# Substitutions in a nanobody modelled against a DUF2218 protein

The target was a DUF2218 domain-containing protein from Roseobacteraceae.

Target sequence: MQLHSTFSTQRGGRYLSALCHHFGRKVEAWCDADTGWVTFPFGRCDLKQDVSGLRLVISATSQADLDRVVQVVTSHLERFAFLEHPELEWNHPAETSPSAMSEPTPHH

Starting nanobody, numbered sequentially like the target: EVQLQASGGGLVQAGGSLRLSCAASGSGFIVDIMAWYRQSPGKERELVAKSFDTITSYADSVKGRFTISNDAAKNTVDLQMNSLKPEDTAVYYCNAEVTHLSDTGYGRGEVWGQGTQVTVSS

Predicted starting complex, target first:
Amino acid sequence: MQLHSTFSTQRGGRYLSALCHHFGRKVEAWCDADTGWVTFPFGRCDLKQDVSGLRLVISATSQADLDRVVQVVTSHLERFAFLEHPELEWNHPAETSPSAMSEPTPHH
Amino acid sequence: EVQLQASGGGLVQAGGSLRLSCAASGSGFIVDIMAWYRQSPGKERELVAKSFDTITSYADSVKGRFTISNDAAKNTVDLQMNSLKPEDTAVYYCNAEVTHLSDTGYGRGEVWGQGTQVTVSS
Repeated sequence: MQLHSTFSTQRGGRYLSALCHHFGRKVEAWCDADTGWVTFPFGRCDLKQDVSGLRLVISATSQADLDRVVQVVTSHLERFAFLEHPELEWNHPAETSPSAMSEPTPHH
Repeated sequence: EVQLQASGGGLVQAGGSLRLSCAASGSGFIVDIMAWYRQSPGKERELVAKSFDTITSYADSVKGRFTISNDAAKNTVDLQMNSLKPEDTAVYYCNAEVTHLSDTGYGRGEVWGQGTQVTVSS
């Protein structure tokens, strides 16, 4: 099960790095300048940024866990991006494309 | 279960200093935010200082006198209180917002520490 969201910002790289490093204290996480991921016991968040903003894809095996990943990621992004007042909308993909999930970025 | 242990309160003369410390213990969580609150007799509990990663915020009444600092590796937060005034007399409470990492799917949680008395004599 997946949801995705896009946050338009010029600071996508900053937020990607902040999210991955914050969670990486306790869970498996990794990022470089443009991509990253975080693996929770209850789900996963994949991140990609470019000049237009930050793209997020979350995945979990149940709706309850999907909602938990949404809550955790949204609340942290809102705090990191406080001055930009992010309003994330989470949408189902048009199809079940696993490309953001099936090719995790390297740990190194 | 997350538990908070606070220390460092006491009695001090006006103009003096105190340092409060709070440590979060337990397993299966990430500490997202640590904060200090205080409550004076007859008043509502108020936020004193909050720390989230590298972002800090303070109540206007303590800006320039109090400094919050955290050690994310140890899950601790300290409040350095300088230039203390009788108005700072209160019970100080540590607070943490956490993300539970349980397989049962727990999400966000909030934990309060025991209060510690700070008394500033004139």

All structures and binding effects described here were predicted by computer, and none was measured at the bench.

## Phe52 to Leu and Arg108 to Pro

The first candidate changed Phe52 to Leu in the nanobody's CDR2 loop and Arg108 to Pro in CDR3, and was predicted to impair binding. Neither it nor the starting design could be placed reliably on the target, so contacts offered no explanation. The starting design remained the incumbent, the best so far.

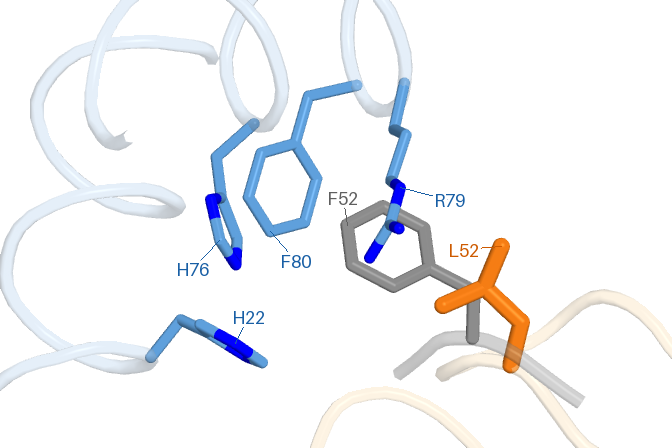
Phe52 to Leu near target His22, His76, Arg79 and Phe80, with the old side chain gray, the new one orange and target residues blue. Dashes in these pictures mark polar contacts in a single prediction; a bond that most other predictions lack is treated as absent in the text.

## His100 to Tyr and Asp103 to Arg

With His100 to Tyr and Asp103 to Arg, both in CDR3, computed binding went up. A defined binding arrangement emerged, in which Arg103 formed a salt bridge with target Asp65 and hydrogen-bonded to the backbone of Pro41, while Tyr100 grazed Phe42. Reversing the charge at 103 plausibly suited the acidic Asp65, although neither substitution was tested alone. This candidate became the incumbent.

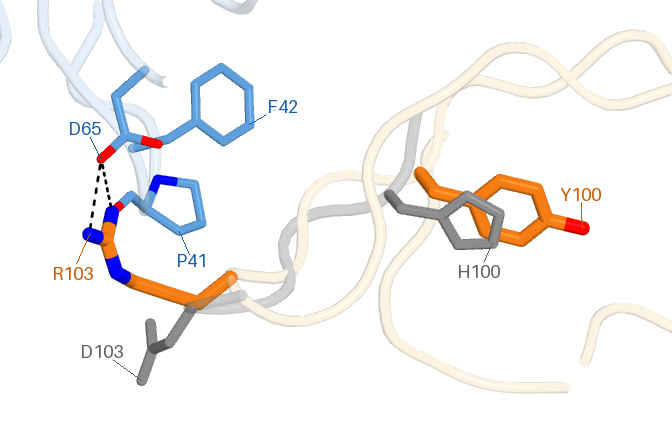
Asp103 to Arg and His100 to Tyr, with target Pro41, Phe42 and Asp65.

## Ile30 to Thr and Phe52 to Tyr

Changing Ile30 to Thr in CDR1 and Phe52 to Tyr in CDR2 brought a predicted loss. In the incumbent, Ile30 rested against target His22, Phe23 and Lys26, and Phe52 against Arg79 and Phe80. Both substitutions introduced hydroxyl groups, which may have been costly to bury there. The candidate's placement became uncertain, and it was dropped.

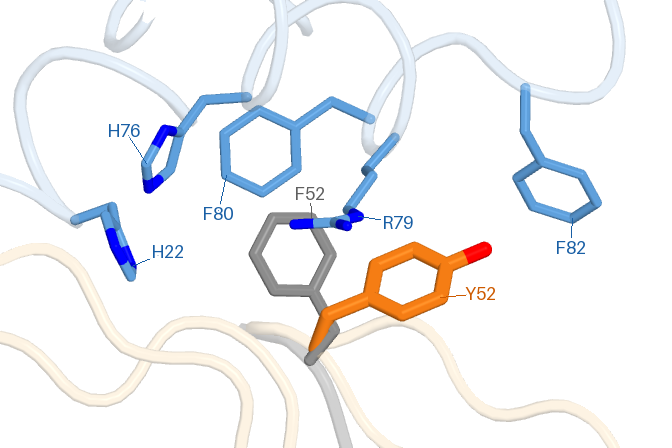
Phe52 to Tyr among target His22, His76, Arg79, Phe80 and Phe82.

## Asp53 to Gly

Asp53 to Gly, a lone substitution in CDR2, was expected to reduce affinity. Asp53 had leaned on target Phe80, whereas the glycine candidate had no dependable docking position. Removing the side chain probably gave up that contact and loosened the loop. Asp53 stayed.

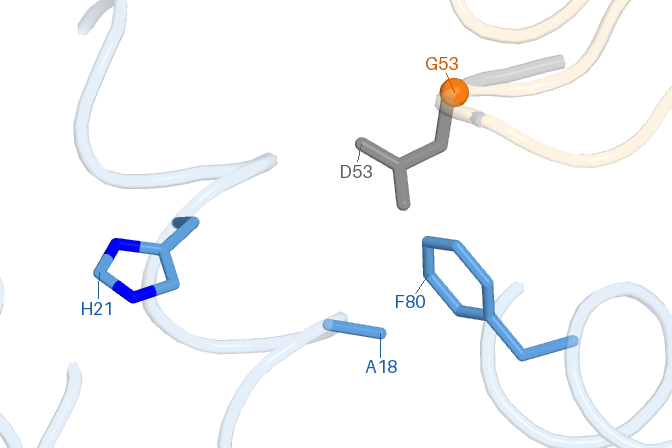
Asp53 to Gly beside target Ala18, His21 and Phe80.

## Ile30 to Val, Phe52 to Glu and Ile55 to Arg

Computed binding went down when Ile30 to Val in CDR1 joined Phe52 to Glu and Ile55 to Arg in CDR2. Valine shortened the side chain facing target His22, Phe23 and Lys26, while charged residues replaced those touching Phe80 and Phe82. No reliable complex resulted, and the blame could not be divided among the substitutions. None was kept.

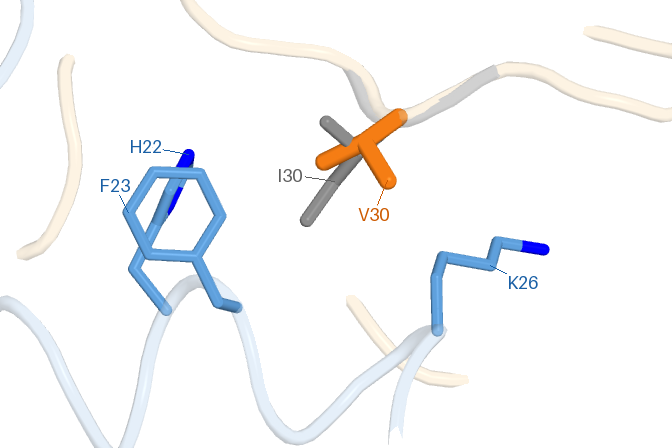
Ile30 to Val, laid onto the earlier design's pose, with target His22, Phe23 and Lys26.

## Arg103 to Leu

Arg103 to Leu in CDR3 left predicted binding about the same. The salt bridge with target Asp65 and hydrogen bond to Pro41 gave way to nonpolar contact with Pro41 and Phe42. Nearby, nanobody Leu101 reached Pro41, and Ser102 gained a backbone hydrogen bond to target Arg68. These gains apparently balanced the losses, suggesting that the salt bridge was replaceable. The incumbent retained arginine.

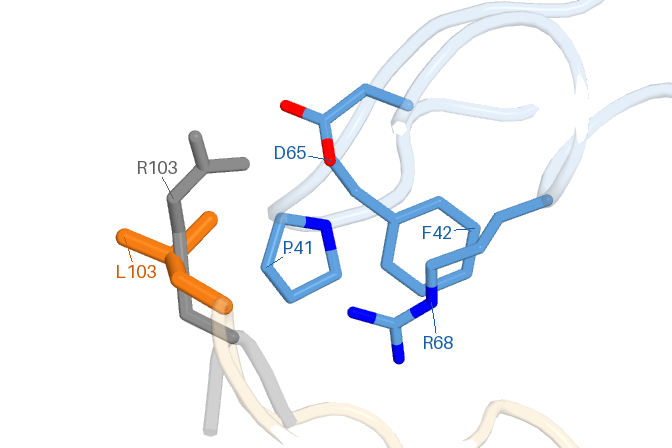
Arg103 to Leu, with target Pro41, Phe42, Asp65 and Arg68.

## Ile30 to Leu, Val31 to Phe and Phe52 to Asn

Ile30 to Leu and Val31 to Phe in CDR1, combined with Phe52 to Asn in CDR2, were predicted to impair binding. Leu30 kept target Phe23 and Lys26 but lost His22, and Phe31, despite its bulk, only brushed His22 and Arg25. Asn52 made no lasting contact. Nanobody Asp53 left Phe80 for a hydrogen bond to His22 and a salt bridge with Arg25. Those bonds seemingly could not repay the lost packing, and the candidate was discarded.

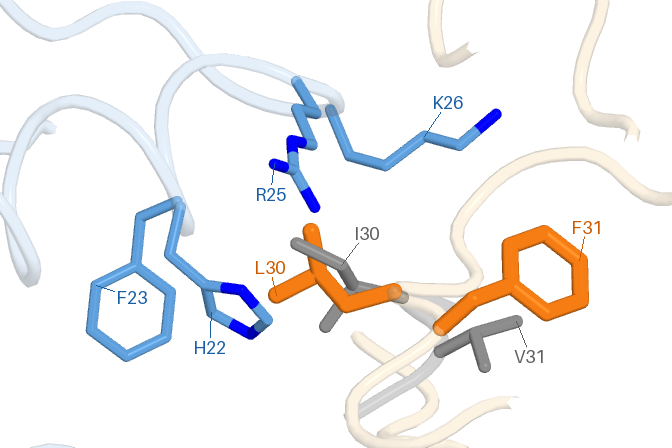
Ile30 to Leu and Val31 to Phe, with target His22, Phe23, Arg25 and Lys26.

## Leu101 to Phe and Arg103 to Ile

A large predicted loss followed Leu101 to Phe and Arg103 to Ile in CDR3. Leu101 had nestled against target Phe40 and Phe42, and Arg103 had bonded to Pro41 and Asp65, but this rejected candidate could not be positioned with confidence. Since leucine had been tolerated at 103, losing the charge seemed an insufficient explanation. The ring at 101 may have been too bulky, or isoleucine's branching awkward for the loop.

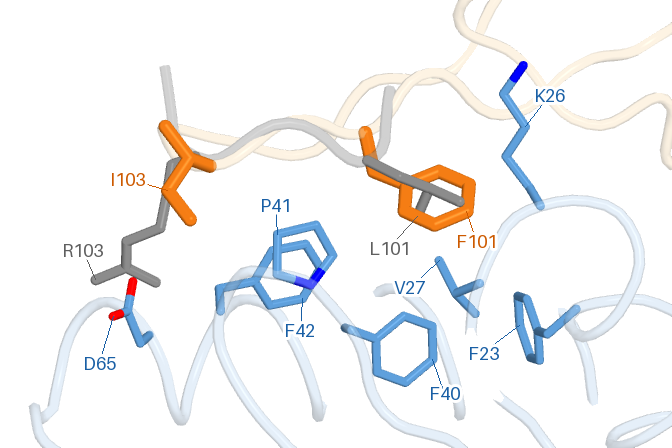
Leu101 to Phe and Arg103 to Ile near target Phe40, Pro41, Phe42 and Asp65.

## Phe52 to Met

On its own, Phe52 to Met in CDR2 was expected to reduce affinity. The phenyl ring had lain against target Arg79 and Phe80, and without it the modelled arrangement became unreliable. Methionine is also hydrophobic, so the result suggested that the site favored a flat, rigid ring over a flexible chain. Phe52 was retained.

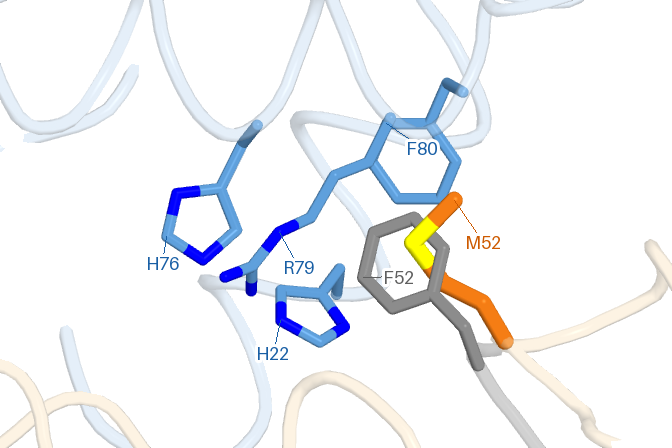
Phe52 to Met, with target His22, His76, Arg79 and Phe80.

## Phe52 to Ser, Asp53 to Ile and Thr54 to Asp

Rewriting CDR2 with Phe52 to Ser, Asp53 to Ile and Thr54 to Asp made computed binding go down. The original residues had touched target Arg79, Phe80 and, lightly, Arg14; their replacements yielded no trustworthy complex. Losing the ring at 52 was a plausible cause, though the neighboring substitutions could have contributed. The incumbent stood.

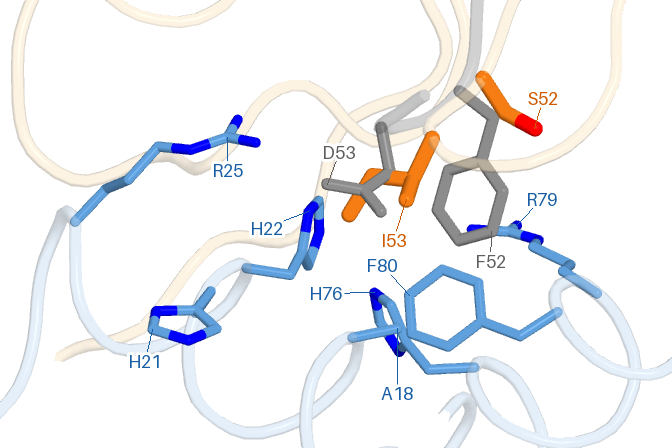
Asp53 to Ile and Phe52 to Ser near target His22, Arg25, Arg79 and Phe80.

## Asp32 to Tyr and Tyr106 to Leu

Asp32 to Tyr in CDR1, paired with Tyr106 to Leu in CDR3, was predicted to impair binding severely. Asp32 had hydrogen-bonded to target His22 and His76, a role that a bulky tyrosine would probably fill poorly. Tyr106 had spread across Phe42, Arg68, Gln71 and Val72. With both replaced, the nanobody's position was unresolved, and either substitution could have been responsible. Both were abandoned.

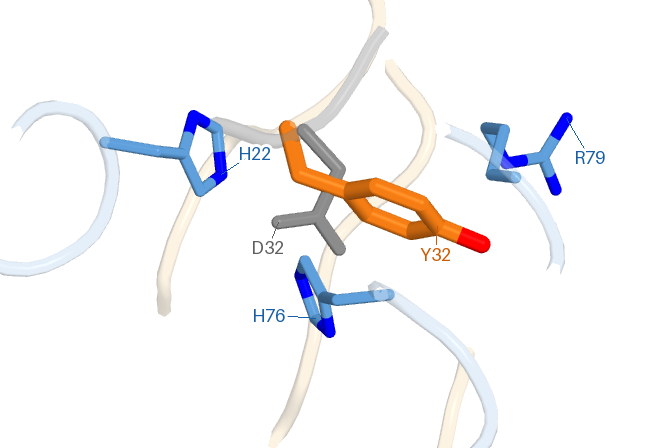
Asp32 to Tyr, laid onto the earlier design's pose, with target His22, His76 and Arg79.

## Ile55 to Arg and Tyr106 to Lys

Ile55 to Arg in CDR2 and Tyr106 to Lys in CDR3 produced a predicted gain. Arg55 preserved isoleucine's contact with target Phe82 and added hydrogen bonds to the backbone of Arg79 and Phe80, as its long stem and polar tip allow. Lys106 merely skimmed Arg68, but nanobody Tyr100 and Ser102 gained backbone hydrogen bonds to that residue.

The pair was carried forward. In hindsight, Tyr106's broad contact was dispensable, which cast more suspicion on Asp32 to Tyr in the preceding candidate. Arg55's earlier setback had probably come from its companion substitutions.

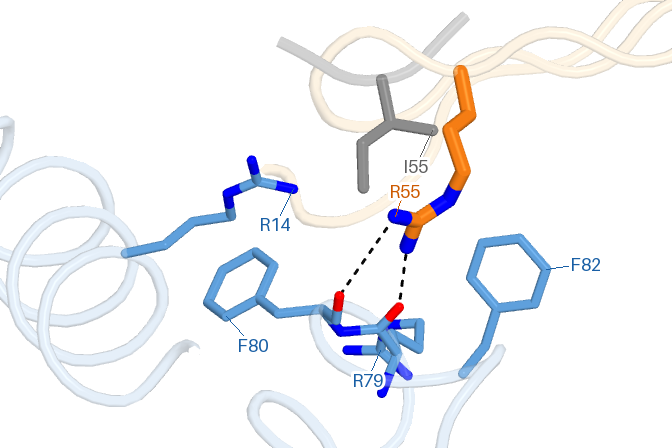
Ile55 to Arg, with target Arg14, Arg79, Phe80 and Phe82.

## Gly105 to Arg, Arg108 to Ser and Glu110 to Ser

Together, Gly105 to Arg, Arg108 to Ser and Glu110 to Ser in CDR3 were expected to enhance affinity. Arg108 had sat close to target Arg79, so serine presumably relieved a repulsion between positive charges, though neither new serine held a contact. At 105, a glancing touch on target Arg68 became a backbone hydrogen bond.

Elsewhere in the nanobody, Asp53 gained a salt bridge with Arg79, Thr99 met His76, and Leu101 exchanged Val27 for Phe40. All three substitutions entered the incumbent, their separate contributions unknown.

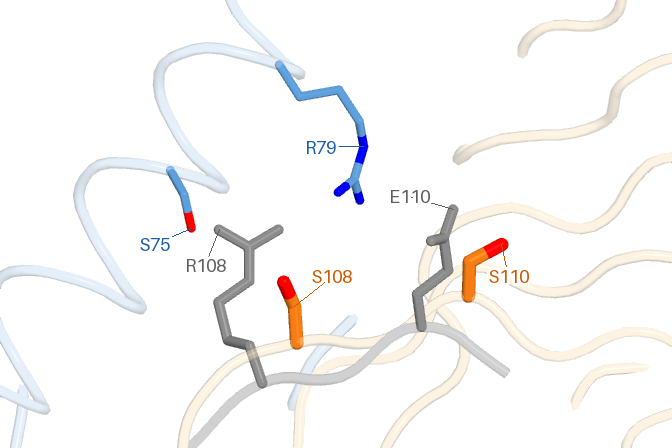
Arg108 to Ser and Glu110 to Ser, with target Ser75 and Arg79.

## Ile33 to Thr

The single substitution Ile33 to Thr in CDR1 was predicted to improve binding. Isoleucine had hardly reached target Arg79, whereas threonine hydrogen-bonded to it. Nanobody Phe52 regained contact with Phe80, while Asp53 lost its salt bridge with Arg79. A small hydroxyl-bearing side chain apparently suited the charged arginine better than a hydrocarbon did, and Thr33 was adopted.

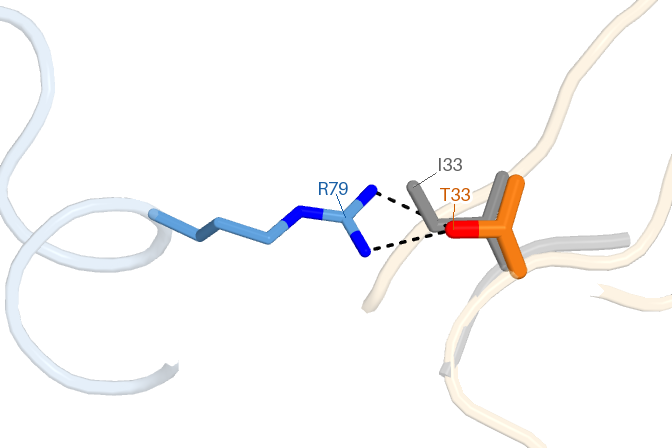
Ile33 to Thr beside target Arg79.

## Phe52 to Met, Thr54 to Asp and Arg105 to Leu

A predicted loss accompanied Phe52 to Met and Thr54 to Asp in CDR2 with Arg105 to Leu in CDR3. Met52 kept target Arg79 but missed Phe80, Asp54 lost threonine's faint contact with Arg14, and nanobody Leu101 parted from Phe42. Leu105 preserved the backbone hydrogen bond to Arg68. New bonds from nanobody Asp32 and Asp53 to Arg79 seemingly failed to offset the lost packing, consistent with the earlier methionine result. The candidate was set aside.

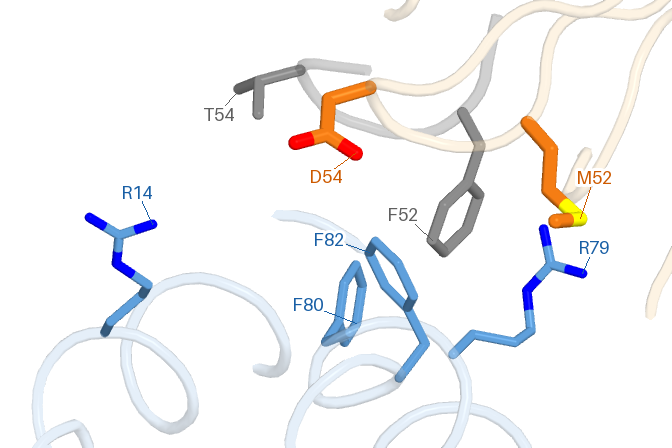
Phe52 to Met and Thr54 to Asp, with target Arg14, Arg79, Phe80 and Phe82.

## Val31 to Glu and Asp53 to Leu

Computed binding held about level after Val31 to Glu in CDR1 and Asp53 to Leu in CDR2. Where valine had made only light contact, Glu31 formed salt bridges with target Arg25 and Lys26. Leu53 kept Phe80 and added His22, but surrendered a salt bridge with Arg14. Nanobody Phe29 and Asp32 gained polar contacts, while Phe52 lost Phe80 and Arg55 lost its hydrogen bond to Arg79. The exchanges appeared to cancel, leaving the incumbent in place.

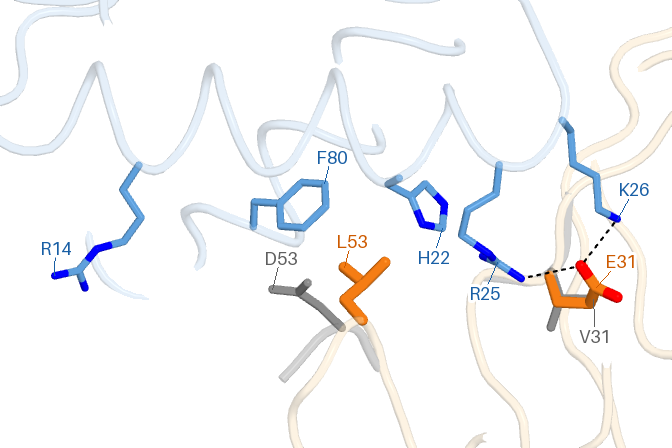
Asp53 to Leu and Val31 to Glu, with target Arg14, His22, Arg25, Lys26 and Phe80.

## Thr33 to Ile, Arg103 to Trp and Arg105 to Gln

Reverting Thr33 to Ile in CDR1, alongside Arg103 to Trp and Arg105 to Gln in CDR3, was expected to reduce affinity. Ile33 lost the hydrogen bond to target Arg79, although nanobody Asp32 gained a salt bridge there. Trp103 traded arginine's polar bonds for packing against Pro41 and Phe42, and Gln105 maintained the backbone bond to Arg68. Given threonine's earlier predicted benefit, the reversion probably explained part of the decline. None of these substitutions was retained.

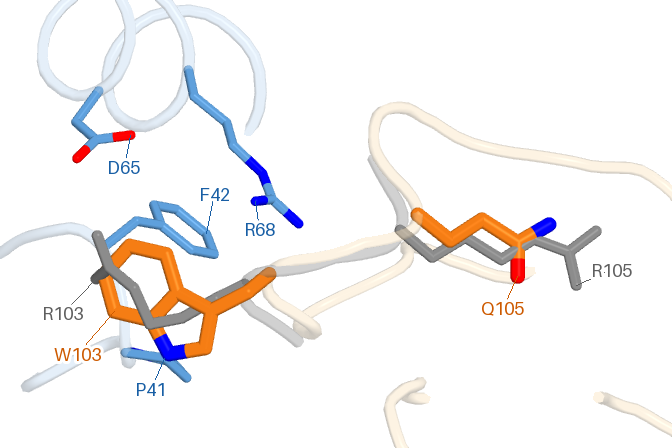
Arg103 to Trp and Arg105 to Gln, with target Pro41, Phe42, Asp65 and Arg68.

## The resulting design and the target's preferences

The best design carried Thr33, Arg55, Tyr100, Arg103, Arg105, Lys106, Ser108 and Ser110. It showed a large predicted gain over the start and a confidently modelled interface.

Final sequence: EVQLQASGGGLVQAGGSLRLSCAASGSGFIVDTMAWYRQSPGKERELVAKSFDTRTSYADSVKGRFTISNDAAKNTVDLQMNSLKPEDTAVYYCNAEVTYLSRTRKGSGSVWGQGTQVTVSS

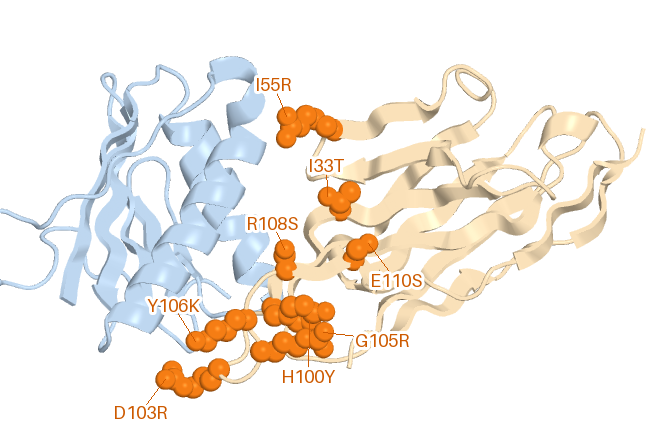
The whole final complex, with the target pale blue, the nanobody pale orange and side chains that differ from the start as orange spheres.

Along the target's helices, the predictions favored phenylalanine at nanobody position 52 against Arg79 and Phe80; every candidate replacing it fared worse. They also favored a small hydrogen-bonding residue at 33, with nanobody Glu97 supplying a salt bridge to the same Arg79. Less directly, they supported isoleucine at 30 against His22, Phe23, Arg25 and Lys26, aspartate at 32 for His22 and His76, and arginine at 55 for Phe82 and the nearby backbone.

For CDR3, the predictions favored leucine at 101 against target Phe40 and Phe42. Position 103 accepted either arginine, pairing with Asp65, or leucine, lying against Pro41 and Phe42. Target Arg68 was held largely by the nanobody backbone at 100, 102 and 105, and several side chains at 105 preserved that bond.

The predictions argued against glycine at 53 and, more tentatively, against bulky rings at 32 or 101 and a positive charge at 108 near target Arg79. They gave no reward for salt bridges acquired at the expense of the packing between nanobody Phe52 and target Phe80.